Side-chain choices for a minibinder against a Tlsvirus phage protein

A tyrosine on the target's last strand was the landmark of this site, with a binder helix, loop and strand all gathered around it. The target was a phage protein from Tlsvirus, possibly just one domain of it, and the binder had 93 residues.

Target sequence: MILIRINSTGNEYAVPNSKYSELPVMRVVNGFPQYTSFSRHELMYMVDMGTAEIVGNASVHINISYNEVKEK

Starting binder: DSIVDVLAIETRNTIRREFPDAMKKFNKGDFRRLFRAIKRELRRLLKQILRDLKEKGRSKIRFVVAVVVKDEKGERYIHRFDIEIEIVIKRNN

The two are predicted to dock like this:
């Protein structure tokens, strides 16, 4: 995910790298979960227009082990 | 749009990609139960995740989800997933 900052507010958002990703946009805030009204398209457009800025990235690494056992 | 939803979707997609033969045994209701179980565990861990991200810019969590699924003979099997997730935030200079 890409971290984007809106220049006027300083608010930061994590967006999927691809427009085909099913991942939602996530507002990055200290201490509180929040929802956002901004879409990935809107945030990427603001970056293209220079009213927002790419400030970093977020990555998720997942390791899974699996087994199945007959229930008695 | 929350971090729980992002992590749950990534976890589900990882399970589907890495264990396709196991997923063939799941019907739509079984998938729904699996996803709900993942989200429940992530909600339980949310405070730790947010604290870790704020303090260190990264979080590493572990949890287990299990779903009971019937096979073609009606026998019940416990499908267990031991899940480790690491989130890393990297900021530009």
């Amino acid at each position: 995910m890409i971290l984007i900052r809106i220049n006027s507010t300083g608010n930061e958002y994590a967006v999927p790298n691809s427009k085909y990703s099913e991942l939602p946009v996530m507002r990055v805030v200290n201490g509180f979960p929040q929802y956002t009204s901004f879409s990935r398209h809107e945030l990427m457009y603001m970056v293209d227009m220079g009213t927002a800025e790419i400030v970093g990235n977020a990555s998720v690494h997942i390791n899974i082990s699996y087994n199945e056992v007959k229930e008695k | 749009d929350s971090i729980v939803d992002v992590l749950a979707i990534e976890t589900r997609n990882t399970i589907r990609r890495e264990f396709p033969d196991a997923m063939k045994k799941f019907n739509k209701g079984d998938f729904r139960r699996l996803f709900r179980a993942i989200k429940r565990e992530l909600r339980r861990l949310l405070k730790q995740i947010l604290r870790d991200l704020k303090e260190k810019g990264r979080s590493k969590i572990r949890f287990v989800v299990a779903v009971v699924v019937k096979d073609e003979k009606g026998e019940r099997y416990i499908h267990r997933f031991d899940i480790e997730i690491e989130i890393v935030i990297k900021r530009n200079n």

That tyrosine was Y66. The binder's second strand paired with the target backbone from V55 to E71, while its first helix lay across target E22 to M26 and V60, I62 and I64. Every structure and effect described here came from computer prediction, and none was measured. Each design was built on the best one so far, which I call the reference, and all mutations were in the binder.

The complex with E86M+I89V was predicted to be no different in strength from the starting one. M86 kept the backbone hydrogen bond to target H61, which needs no particular side chain. V89 only grazed target A58, where isoleucine had rested, at no apparent cost.

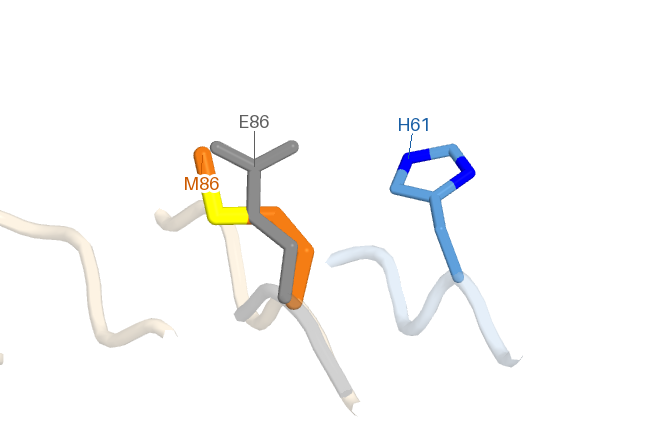
E86M beside target H61, with the old side chain gray, the new one orange and the target blue. Only one of the repeated predictions is pictured each time, with dashes for its possible hydrogen bonds; only those that persist from model to model count as bonds in the text.

When introduced into the binder, I83A+E86R had no effect on predicted binding. Alanine gave up most of the contact with target I64, and binder E84 lost its side-chain hydrogen bond to target N63. R86 kept its backbone pairing and leaned on target H61, so either the losses were minor or this gain offset them.

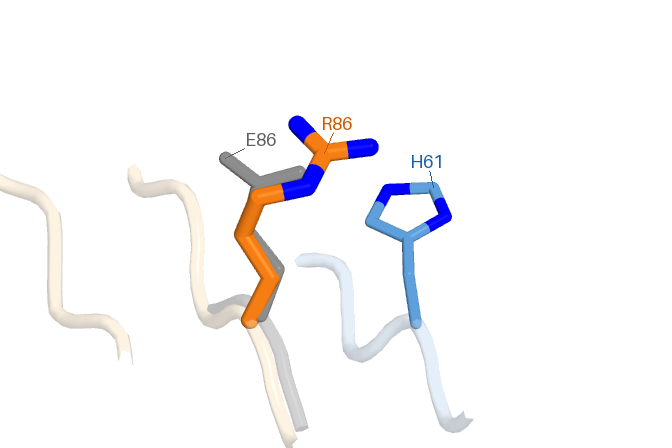
E86R with target H61.

Next to the reference, A22Y+I87T+R91E was predicted to bind far worse. The model could not place this binder reliably, so any explanation is inferred from the old contacts. A22 had sat against target Y66, perhaps with no room for a ring, and R91 had formed a salt bridge with target E12, which a glutamate might repel. I87 had only brushed target S59.

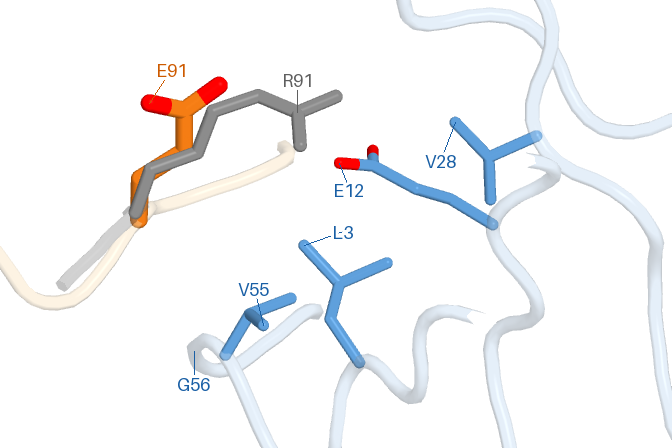
R91E with target E12 and neighboring L3, V28, V55 and G56.

T11F+R80K+E84T seemed to leave modelled complex formation unaffected. F11 reached target I64 while binder I15 lost touch with it, which looked like one hydrophobic contact traded for another. K80 and T84 kept their backbone bonds to target N67 and N63, though threonine dropped the side-chain bond to N63.

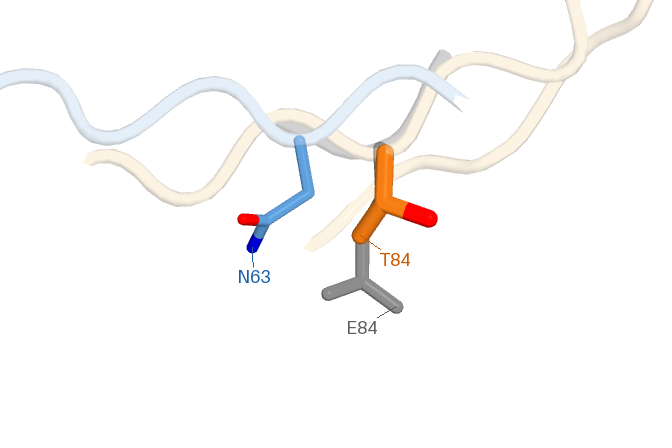
E84T with target N63.

The S2P+D82Y variant was predicted to bind better, and it became the reference. Serine had hardly reached target M26, whereas P2 nestled against M26, P33, Q34 and Y35, and binder D5 gained a hydrogen bond to that Y35. Proline suits the start of a helix and offers a nonpolar ring to such a patch. Y82 kept the backbone pairing with target S65 and added side-chain contact there. Either mutation could have been responsible.

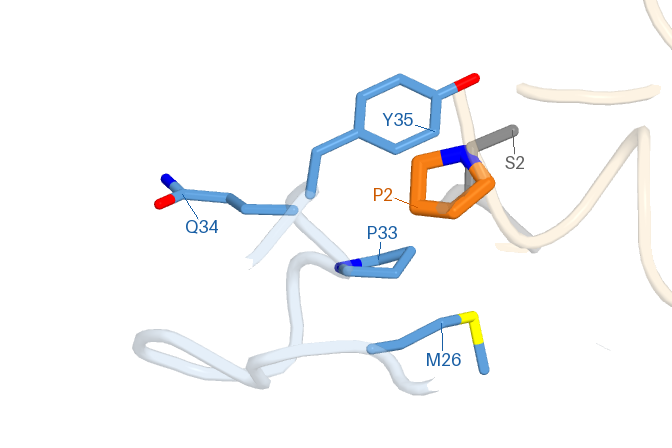
S2P with target M26, P33, Q34 and Y35.

With N13S+R76L, predicted binding held steady. S13 lost the hydrogen bond to target E22, and L76 lost the salt bridge to target E71 while still lying along it with its backbone paired. These polar links probably contributed little, as often happens where water competes for them.

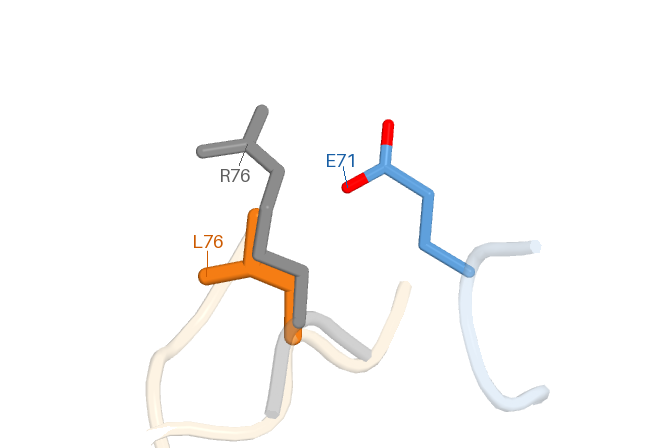
R76L with target E71.

The complex bearing D1S+V88I was predicted to be tighter, and both mutations were carried forward. Serine, like aspartate, only skimmed target P33 and Y35. I88 retained the backbone bond to target S59 and extended to H61. That contact or the removal of a terminal negative charge may have helped, but the visible change was too small to explain much.

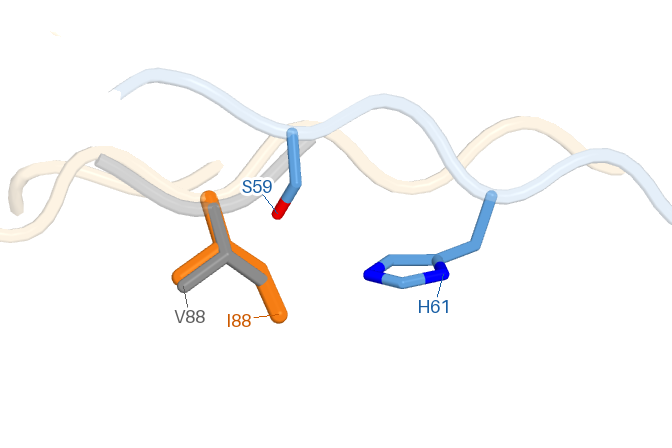
V88I with target S59 and H61.

Introducing L7Q+T14M+R91K severely impaired predicted binding. Q7 still met target V60, M14 still met I62 and I64, and K91 preserved the salt bridge to E12, although binder N92 lost a hydrogen bond to the target I54 backbone. The contacts hardly account for such a drop. A polar amide against V60, or a long methionine crowding the isoleucines, were plausible causes.

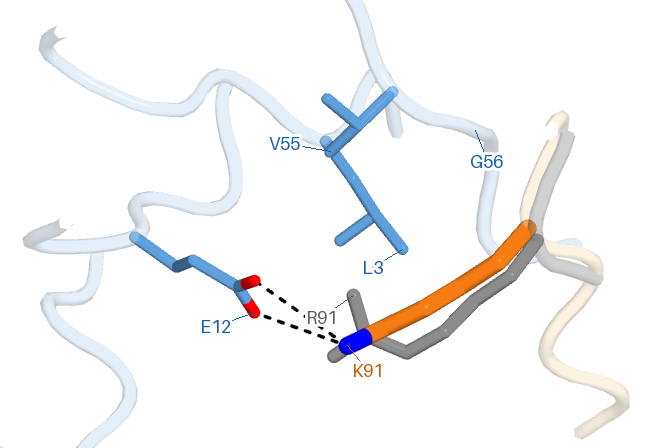
R91K with target E12 and nearby L3, V55 and G56.

Compared with the reference, K54L+I78V was expected to bind equally well. L54 largely withdrew from target F32, where lysine had rested. The shorter V78 lost side-chain contact with target V69 but kept the backbone bond to it and still touched E71. Neither lost contact appeared essential.

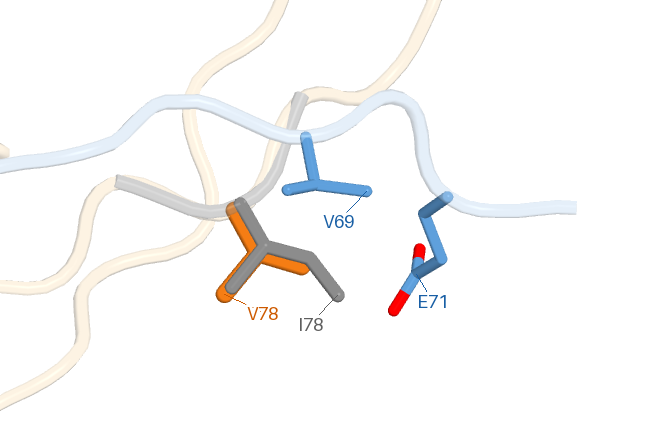
I78V with target V69 and E71.

I3L+Y77F+K90R seemed to favor complex formation in the model, and this design took over as the reference. L3 of the binder touched target M26 as well as P33, and F77 spread across E68 in addition to V69 and K70. R90 kept the backbone bond to target N57 and added a hydrogen bond to S59, a natural use of arginine's long, donor-rich side chain. Binder K54 left target F32. The gain could not be assigned to any one mutation.

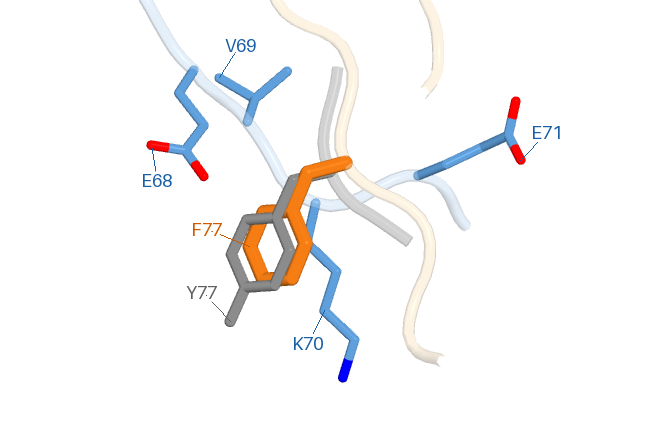
Y77F with target E68, V69, K70 and E71.

The S1M+H79R+R80F variant was predicted to bind much worse. Locally it looked attractive: the new methionine engaged target P33 and Y35, R79 kept a hydrogen bond to Y66 and formed a salt bridge with E68, and F80 covered N67 and V69. However, binder K25 lost its own bridge to E68, and binder L3 and V6 lost target M26 and M1, respectively. The new side chains may have displaced useful contacts, with R79 competing for E68 and the methionine nudging the helix.

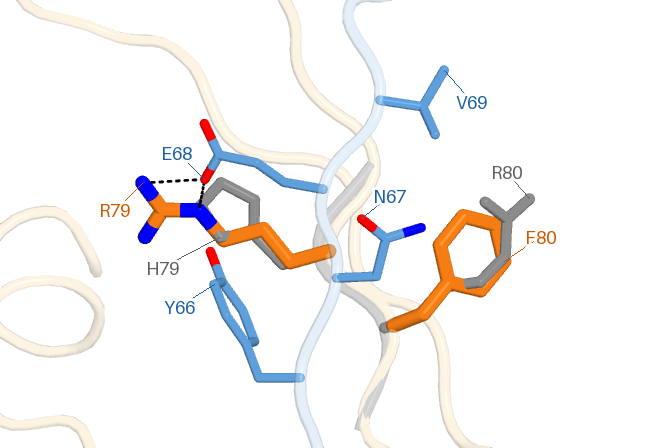
H79R+R80F with target Y66, N67, E68 and V69.

With F77E+E84Y+N92M, predicted binding weakened sharply. The pose shifted and the strand pairing slid two residues along the target: position 84 now paired with S65 instead of N63, 92 with N57 instead of V55, and 80 with V69 instead of N67. E77 gave up the ring's contacts and sat near the like charge of target E71. Repulsion there, or loss of N92's hold on the target I54 backbone, might have contributed, but the mutations were not separated.

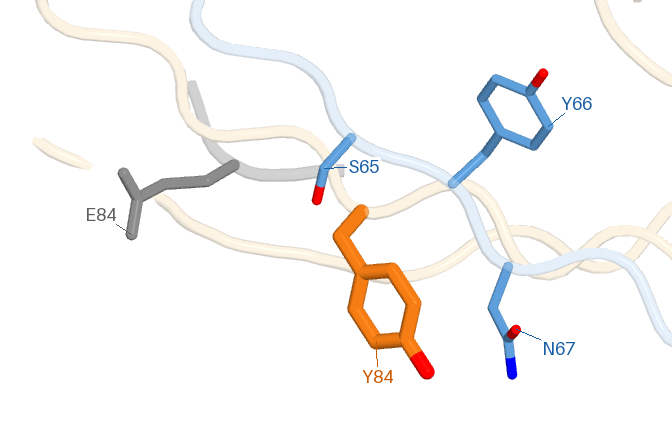
E84Y with target S65, Y66 and N67, the old binder overlaid on the new pose.

The complex carrying F81V+R91V was predicted to be about as tight as the reference's. V81 lost target I64 but stayed on Y66, which binder M23 now also touched, perhaps compensating. V91 abandoned the salt bridge to target E12, suggesting that losing this bridge did not by itself explain the earlier drop with R91E.

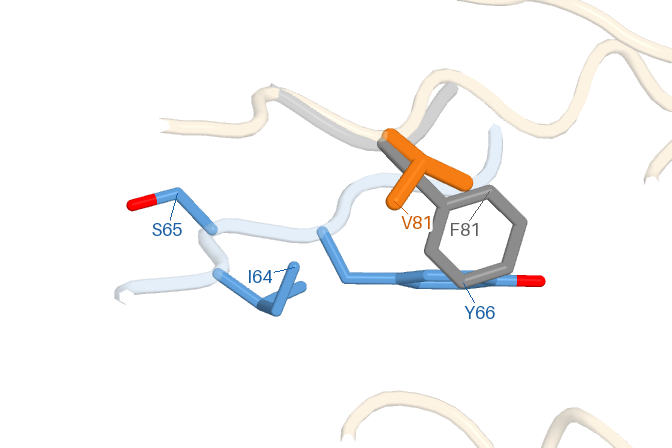
F81V with target I64, S65 and Y66.

Adding T14V+R80I made no difference to computed binding. Valine, close to threonine in shape, sat against the same target I62 and I64, and I80 kept the backbone bond to N67. This fitted the idea that a compact side chain suits position 14, without proving that methionine had been the problem earlier.

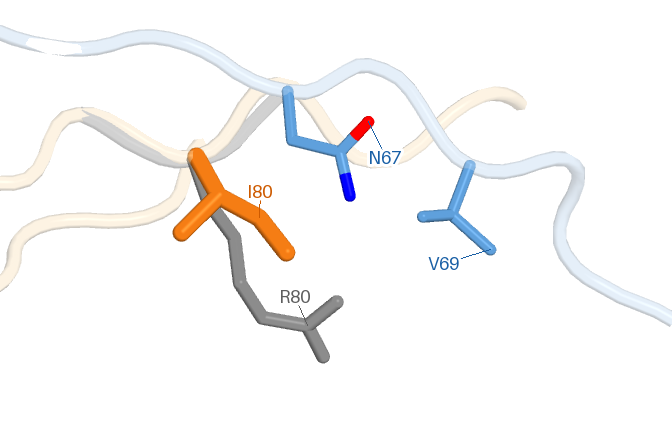
R80I with target N67 and V69.

Next to the reference, Y82F+I88M was predicted to bind just as well. F82 stayed against target S65 but had no hydroxyl for the hydrogen bond that Y82 had by then formed with N67. M88 kept its backbone pairing with target S59, while binder R90 lost its bond to that serine. Neither side-chain hydrogen bond seemed necessary.

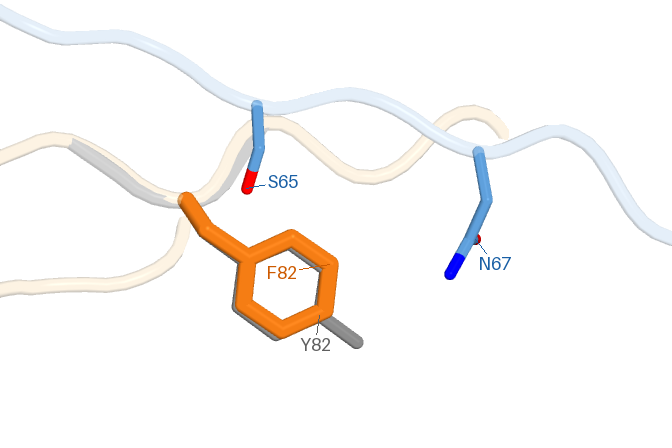
Y82F with target S65 and N67.

E75S+R80Y+E86D appeared to leave predicted complex formation unchanged. S75 lost the salt bridge to target K70, D86 kept the backbone bond to H61, and Y80 lay over N67 and V69 much as F80 had. Since a ring was tolerated here, the earlier drop with R80F more likely involved S1M or H79R.

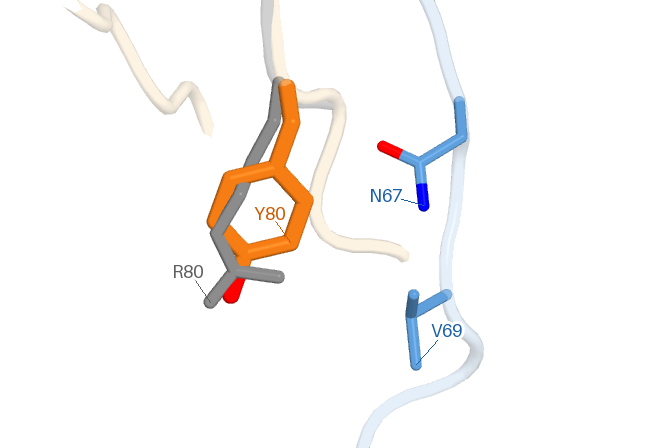
R80Y with target N67 and V69.

The best design overall carried D1S+S2P+I3L+Y77F+D82Y+V88I+K90R. It was predicted to bind far better than the starting binder, with a confidently modelled interface.

Final binder: SPLVDVLAIETRNTIRREFPDAMKKFNKGDFRRLFRAIKRELRRLLKQILRDLKEKGRSKIRFVVAVVVKDEKGERFIHRFYIEIEIIIRRNN

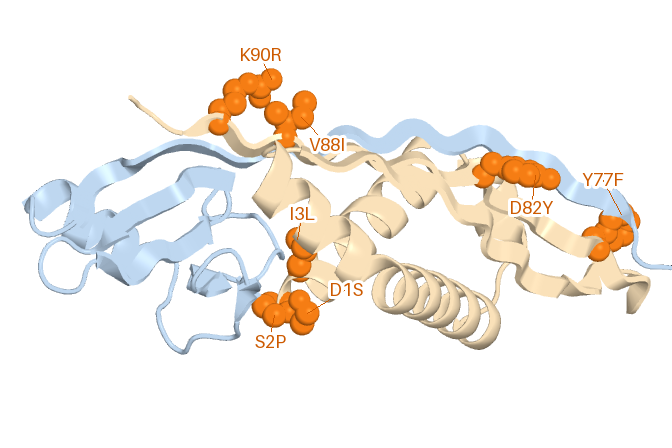
The final complex, with the target pale blue, the binder pale orange and the mutated side chains as orange spheres.

Overall, the predictions favored a long binder strand paired in register with target V55 to E71. Where the backbone did most of the work, at binder positions 80, 86 and 88, several side chains were acceptable. The better designs had rings at 77, over target E68 to K70, and at 82, over S65, along with arginine at 90. They also put nonpolar P2 and L3 against the target's M26 and P33 patch. Beside the target's V60, I62 and I64, the favored binder kept leucine at 7 and a compact threonine or valine at 14, and around Y66 it kept F19, a small A22 and H79.

Salt bridges from binder positions 75, 76 and 91 looked dispensable. The predictions argued for caution with acids facing target E12 or E71, bulk at binder 14 or 22, a polar residue at 7, long replacements at 1 or 79, and anything that slides the strand pairing. Each of those warnings came from a design with several mutations, so they mark suspects rather than established causes.